Substitutions in a nanobody against a YqcC-like protein

The target is a YqcC-like domain-containing protein from Halothiobacillus.

Target sequence: MSLKAPAPSDLFTLLDEIAYTLREIGLNTERPSDAALASTAPFCFDTLEFHAWLEWVFLPRMQQTIEHERNLAAPCSIAPLAEYQFATYAEPTHHLLALLTELDTQINAYFDFPAENQI

Starting nanobody, numbered sequentially along the chain: QVQLQESGGGLVQPGGSLRLSCAASGFTSGFYDMSWVRQAPGEGREWVSDIDNHLGMIFYADSVKGRFTIARDNVKNTLYLLMDSLKSDDTAVYYCARDSPGSYNDYEDYDHWGQGTQVTVSS

Predicted starting complex, target first:
């Protein structure tokens, strides 16, 4: 039985749930400065905490990618990165990690990447 | 001063291949937010591909997916577009462009453009 690929609205709902969960567990922030958001480092690691990068860079850019119908070249794998980054957080991040894991699955199904190439 | 210079365009038959290069200079950092954009005669500009450093991801327009490959050489500060299986519809001037600092929400917010290189696909 094959899973049906998600619709854009399913992805937008999941992105909203991630943003809501960040607020619920106290990881939402004020908007970073324009200089911080303009970082050229991967994940803005030199100017942003990981949760701020998620809120202000990753979620909005992913939504725009879907809205502009751009094609992803390789599978999305944000959940392992998030697990590594959240390991030192005091906040209760387990639900957030579950949502990010589901996001990887849904994004990869949306862009037609096979889920079973992971070991 | 930031400067971008494309090269590698030319005349090619349908089904042929070309490799475009974009040499960048005047950067104090790498090419993490660089795009290829093309403009066919009498048409608006069409985004083709980018390396999105903010997401750590590569993207392609539907019209070129599976035929074009974007690549970057950080040692040479050069962005590439490998074009295979070329079609007449790919005829255009190809530009490389740099996203504005802080363009985390908009792939079309470019602050520097190259001069362009002509690609013509014709039998």
């Amino acid at each position: 039985m094959s899973l049906k690929a998600p619709a854009p609205s399913d992805l937008f709902t999941l992105l909203d749930e991630i943003a809501y969960t960040l607020r619920e567990i106290g990881l939402n922030t004020e908007r970073p400065s324009d200089a911080a958001l303009a970082s050229t480092a991967p994940f803005c690691f030199d100017t942003l905490e990981f949760h701020a990068w998620l809120e202000w860079v990753f979620l909005p850019r992913m939504q725009q990618t879907i809205e502009h119908e751009r094609n992803l070249a390789a599978p999305c794998s944000i959940a392992p990165l998030a697990e590594y980054q959240f390991a030192t957080y005091a906040e209760p991040t387990h639900h957030l990690l579950a949502l990010l894991t589901e996001l990887d699955t849904q994004i990869n199904a949306y862009f037609d990447f096979p889920a079973e190439n992971q070991i | 001063q930031v400067q971008l210079q494309e090269s590698g365009g030319g005349l090619v038959q349908p089904g042929g291949s070309l490799r475009l290069s974009c040499a960048a200079s005047g950067f104090t950092s790498g090419f993490y937010d660089m795009s290829w954009v093309r403009q066919a005669p009498g048409e608006g500009r069409e985004w083709v591909s980018d390396i999105d450093n903010h997401l750590g991801m590569i993207f392609y327009a539907d019209s070129v997916k599976g035929r074009f490959t974007i690549a970057r050489d950080n040692v040479k500060n050069t962005l590439y577009l490998l074009m295979d299986s070329l079609k007449s519809d790919d005829t255009a001037v190809y530009y490389c462009a740099r996203d504005s600092p802080g363009s985390y929400n908009d792939y079309e917010d470019y602050d520097h453009w190259g001069q362009g290189t002509q690609v013509t696909v014709s039998s």

All structures and effects on binding described here are computed, and none has been measured.

Step 1. F59N, in the binder's CDR2, is predicted to bind worse than the starting design. A small polar amide replaces an aromatic ring, but neither version is placed reliably on the target, so no particular contact explains the loss. The starting design remains the running best.

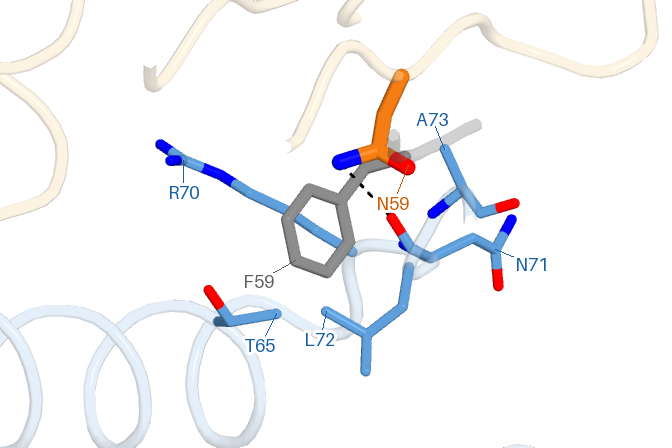
F59N, with the old side chain in gray, the new one in orange and target residues Thr65, Arg70, Asn71, Leu72 and Ala73 in blue. In every panel, a dashed line is a polar contact in that particular model; the text follows the consensus of the predictions, so the two can differ.

Step 2. With Y107Q, in CDR3, predicted binding is reduced. Glutamine can form hydrogen bonds as tyrosine can, but lacks its broad, flat face. The modelled complex is too uncertain, before and after, to show whether that matters, and Tyr107 stays.

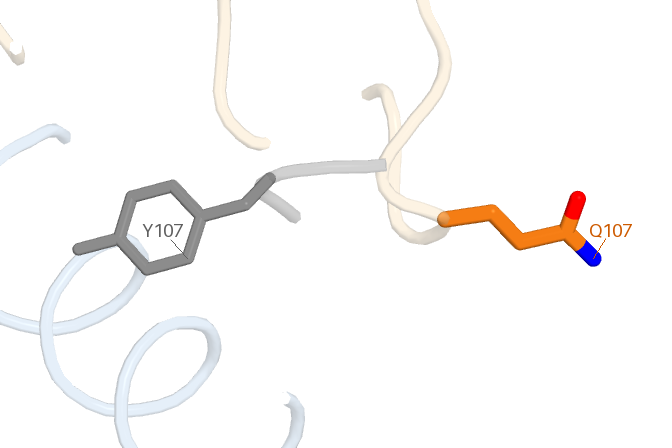
Y107Q, with the old binder laid onto the new pose and no target residue near enough to draw.

Step 3. N105W, also in CDR3, is predicted to diminish binding. The substitution puts a bulky indole in place of a compact amide. With no dependable pose for either design, the cause remains open, and the binder keeps Asn105.

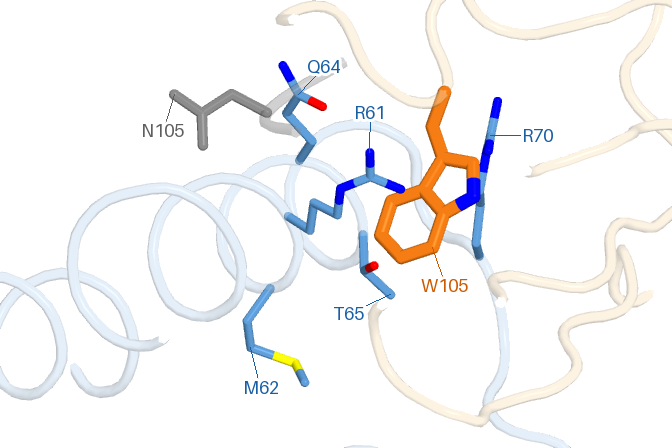
N105W near target Arg61, Met62, Gln64, Thr65 and Arg70, with the old binder laid onto the new pose.

Step 4. F59K, in CDR2, is predicted to bind worse than the running best and is dropped. Again there are no trustworthy contacts to compare. Since lysine and asparagine both fall short of phenylalanine, the position may prefer an aromatic or nonpolar side chain.

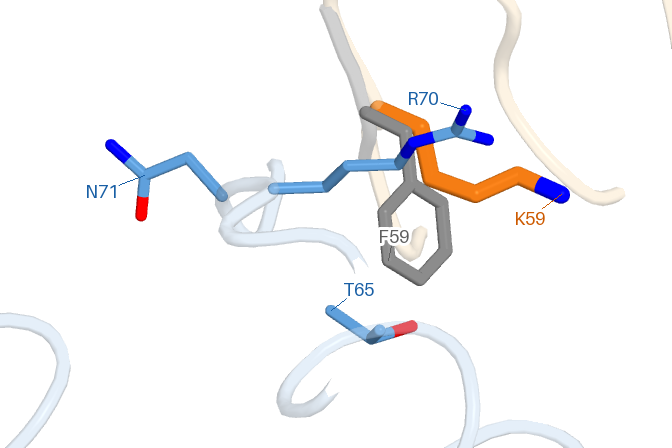
F59K near target Thr65, Arg70 and Asn71, with the old binder superimposed on the new pose.

Step 5. Y107L, in CDR3, reduces predicted binding. Leucine offers a nonpolar surface without the ring or the hydroxyl, and in this background it joins glutamine as a poorer option than tyrosine. The binder's placement is still unsettled and supplies no explanation. The running best is unchanged.

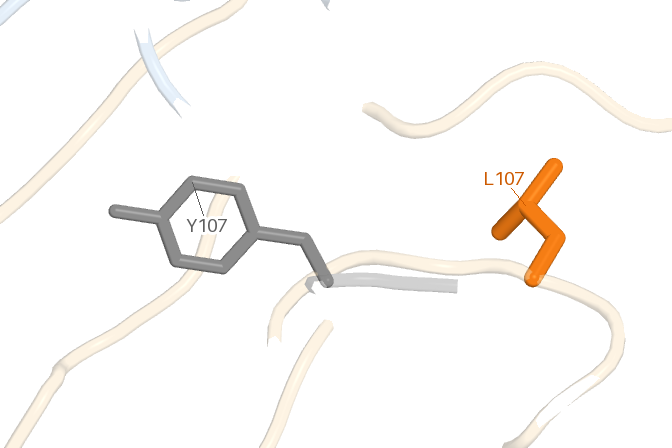
Y107L, with the old binder superimposed on the new pose and no target residue within drawing distance.

Step 6. Y104E, in CDR3, is predicted to diminish binding. It removes an aromatic ring and adds negative charge to an already acidic loop. Either change could be responsible, and the uncertain poses cannot distinguish them. Tyr104 is retained.

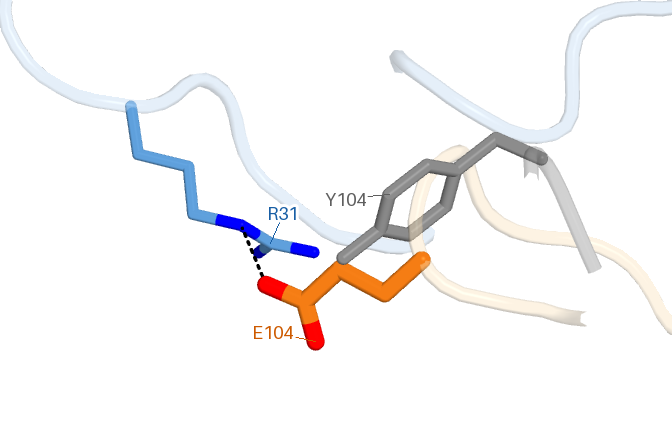
Y104E and target Arg31, with the old binder laid onto the new pose.

Step 7. F31G, in CDR1, is predicted to boost binding. The design with Phe31 has no reliable position on the target, whereas the variant has a pose in which Gly31 just grazes Thr40, in a target loop. So faint a contact is unlikely to supply the gain. More plausibly, removing the ring clears an obstruction, or glycine lets CDR1 adopt a more suitable shape. F31G becomes the running best.

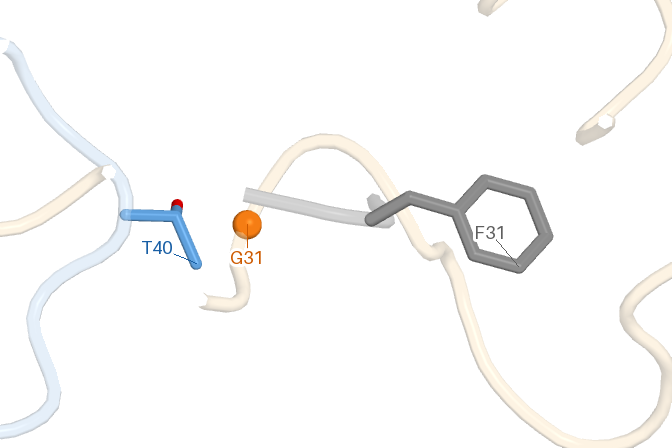
F31G and target Thr40, with the old binder laid onto the new pose.

Step 8. With D99K, at the start of CDR3, predicted binding is greatly improved. The binder's Asp99 forms a salt bridge with target Arg61, while Lys99 brings a positive charge close to target Arg61 and Arg70. This exchange would ordinarily be unfavorable, so the local contacts do not explain the result. Elsewhere, the binder's His54 gains a hydrogen bond to the backbone of target Ser39 and rests against target Cys44, which suggests that the benefit comes from a wider adjustment of the interface. D99K is carried forward with F31G.

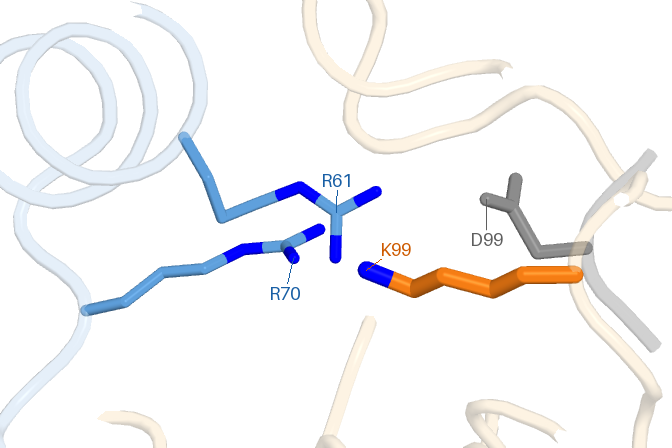
D99K beside target Arg61 and Arg70.

Step 9. H54Y, in CDR2, is predicted to bind much worse. In the running best, His54 hydrogen-bonds to the backbone of target Ser39, lies against target Cys44 and uses its own backbone to bond with target Trp53. With tyrosine, the binder can no longer be placed with confidence. The longer side chain probably cannot reproduce the hydrogen-bond geometry of the compact imidazole in the space available. His54 stays.

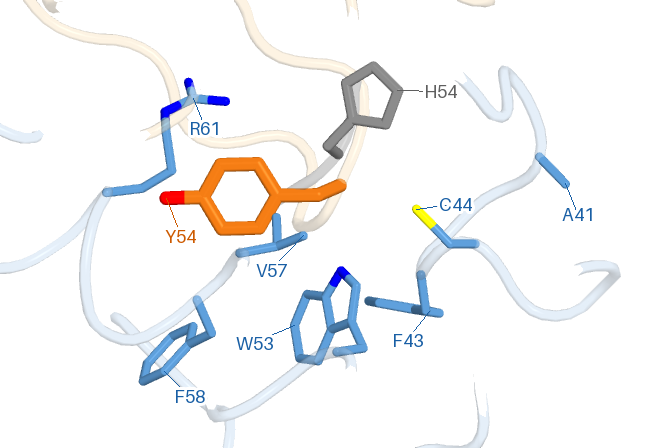
H54Y among target Ala41, Phe43, Cys44, Trp53, Val57, Phe58 and Arg61.

Step 10. N53R, next door in CDR2, is predicted to diminish binding sharply. The binder's Asn53 hydrogen-bonds to the backbone of target Thr40, whereas Arg53 bonds to that of Ser39. The neighboring His54 loses its contacts with target Ser39, Cys44 and Trp53, and instead leans on target Phe43 and bonds to its backbone. A salt bridge also appears between binder Asp50 and target Arg61. The long arginine seems to displace His54 from a favorable arrangement, at a cost the new contacts do not repay. The substitution is discarded.

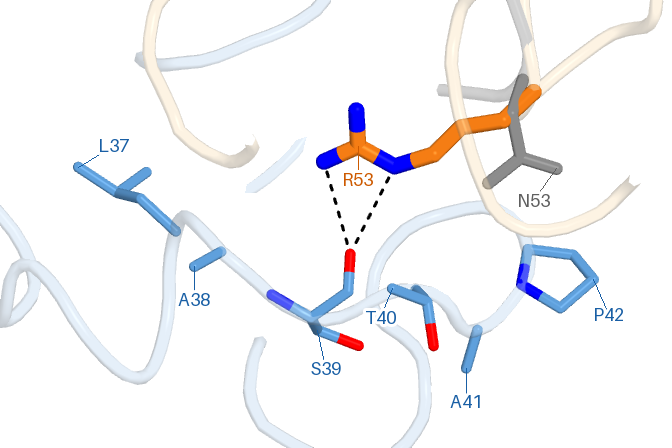
N53R alongside target Leu37, Ala38, Ser39, Thr40, Ala41 and Pro42.

Step 11. L55V, in CDR2, is predicted to bind better. Leucine and valine both sit against Phe58 and Arg61 in a helical part of the target, so no new partner accounts for the gain. Valine is shorter and branches closer to the backbone, and it may preserve the nonpolar contact with less crowding. L55V joins F31G/D99K in the running best.

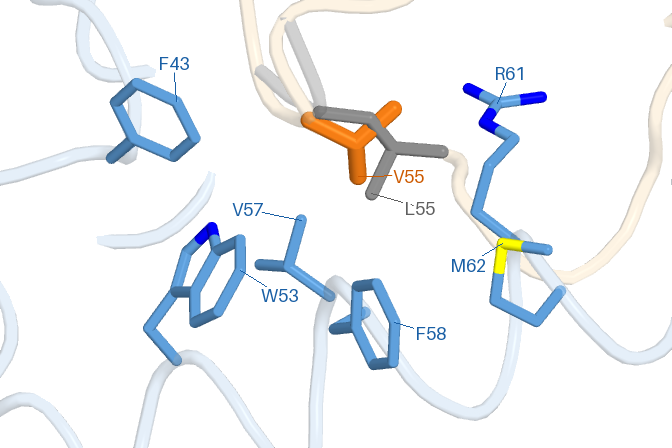
L55V among target Phe43, Trp53, Val57, Phe58, Arg61 and Met62.

Step 12. Y107V, in CDR3, improves predicted binding. The binder's Tyr107 lies against target Arg61, Gln64 and Arg70, and its backbone hydrogen-bonds to Gln64. Val107 keeps these contacts, reaches target His68 and adds a hydrogen bond from its backbone to Arg70. Nearby, the backbone of binder Tyr104 gains a bond to target Arg61, and binder Glu108 meets His68. A compact, branched side chain may let the whole loop settle closer to the helix. Glutamine and leucine reduce predicted binding at this position, but they are tested without F31G/L55V/D99K, so either shape or background could explain the contrast. Y107V is carried forward.

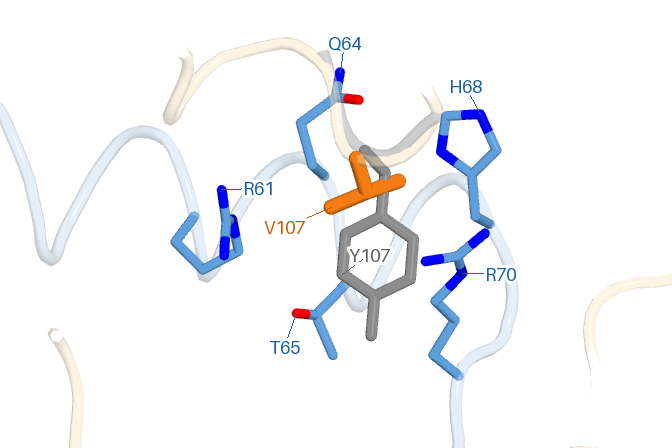
Y107V beside target Arg61, Gln64, Thr65, His68 and Arg70.

Step 13. With F59R, in CDR2, predicted binding is greatly reduced. The ring of binder Phe59 rests across target Thr65, Arg70, Asn71 and Leu72, where a helix gives way to a loop, and the arginine variant has no dependable pose. Repulsion from Arg70 could contribute, but loss of the ring's packing is the simpler inference, because it covers the neutral asparagine as well as lysine and arginine. The running best keeps Phe59.

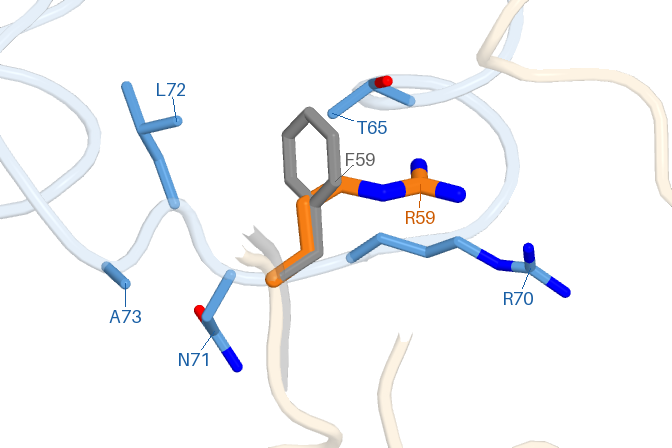
F59R near target Thr65, Arg70, Asn71, Leu72 and Ala73, with the variant laid onto the earlier design's pose.

Step 14. Y32F, in CDR1, leaves predicted binding essentially unchanged. Either ring lies against target Thr40, which suggests that the tyrosine hydroxyl adds little at this site. The substitution is not adopted.

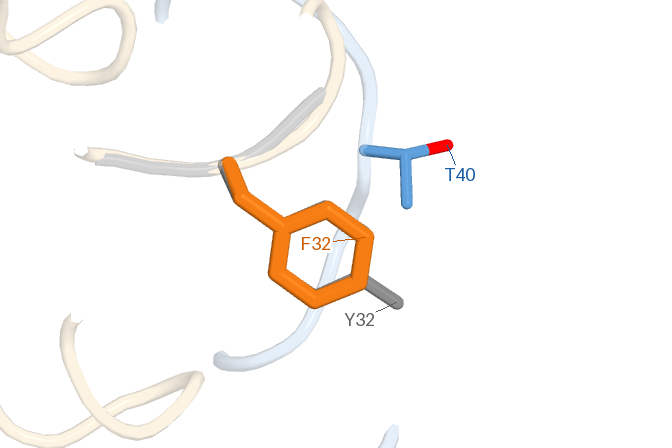
Y32F beside target Thr40.

Step 15. N53G, in CDR2, is predicted to bind much worse. In the current running best, Asn53 only brushes target Thr40, Ala41, Pro42 and Phe43, and Gly53 retains just a light touch on Thr40. The larger changes lie elsewhere: binder His54 loses its backbone hydrogen bond to target Trp53, and binder Val55 comes away from target Phe58 and Arg61. Binder Asp52 and Tyr104 gain packing against Arg61, while binder Asp62 approaches the like charge of target Glu69. Because both arginine and glycine disturb His54, asparagine probably serves to hold CDR2 in shape. Asn53 stays.

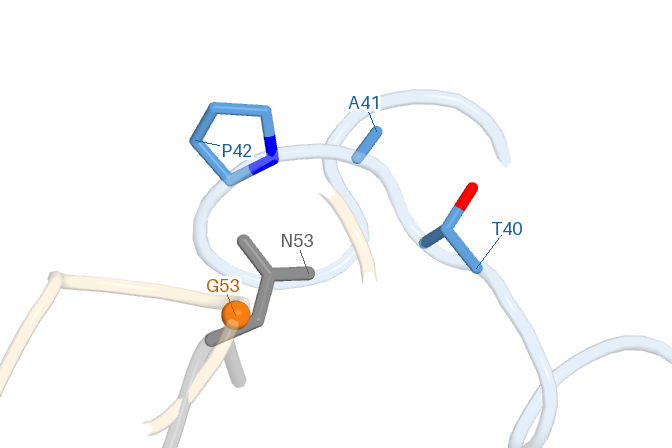
N53G alongside target Thr40, Ala41 and Pro42.

The best design overall is F31G/L55V/D99K/Y107V. It is predicted to bind much better than the starting design, and its interface is modelled with confidence.

Final sequence: QVQLQESGGGLVQPGGSLRLSCAASGFTSGGYDMSWVRQAPGEGREWVSDIDNHVGMIFYADSVKGRFTIARDNVKNTLYLLMDSLKSDDTAVYYCARKSPGSYNDVEDYDHWGQGTQVTVSS

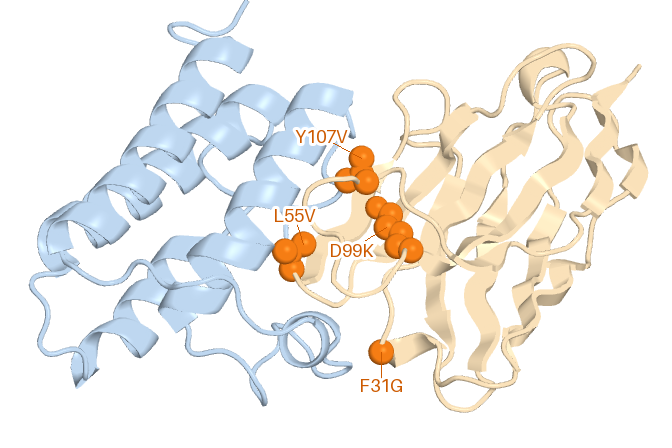
The final complex, with the target in pale blue, the binder in pale orange and the F31G/L55V/D99K/Y107V substitutions as orange spheres.

The predictions favor a binder that engages the helical surface around target Arg61 together with the flanking loops, with CDR2 carrying much of the interface. There they favor asparagine at 53, histidine at 54 to reach the backbone of target Ser39, a small nonpolar valine at 55 against target Phe58, and phenylalanine at 59 across the junction of helix and loop. In CDR3, valine suits position 107 in the improved background, and Tyr104 lies against target Leu37 and Val57 while bonding to the Leu37 backbone. In CDR1, glycine is preferred to phenylalanine at 31, and either tyrosine or phenylalanine serves at 32. Lysine is strongly preferred to aspartate at 99, despite the nearby target arginines.

Other modelled contacts are untested by substitution. Binder Asp33 and Asp52 form salt bridges with target Arg61, while binder Asp50 pairs with target Arg70 and framework Trp47 rests against it. Binder Met57 meets target Met62, Leu72 and Cys76, and the backbones of binder Ile58 and Tyr60 bond to those of target Ala73 and Asn71, respectively.

The predictions disfavor polar or charged replacements for binder Phe59, arginine or glycine at 53 and tyrosine at 54. In the starting background, they also disfavor glutamate at 104, tryptophan at 105 and glutamine or leucine at 107. Overall, they appear to favor side chains that keep the neighboring loop residues seated on the target, even at the price of an individual salt bridge.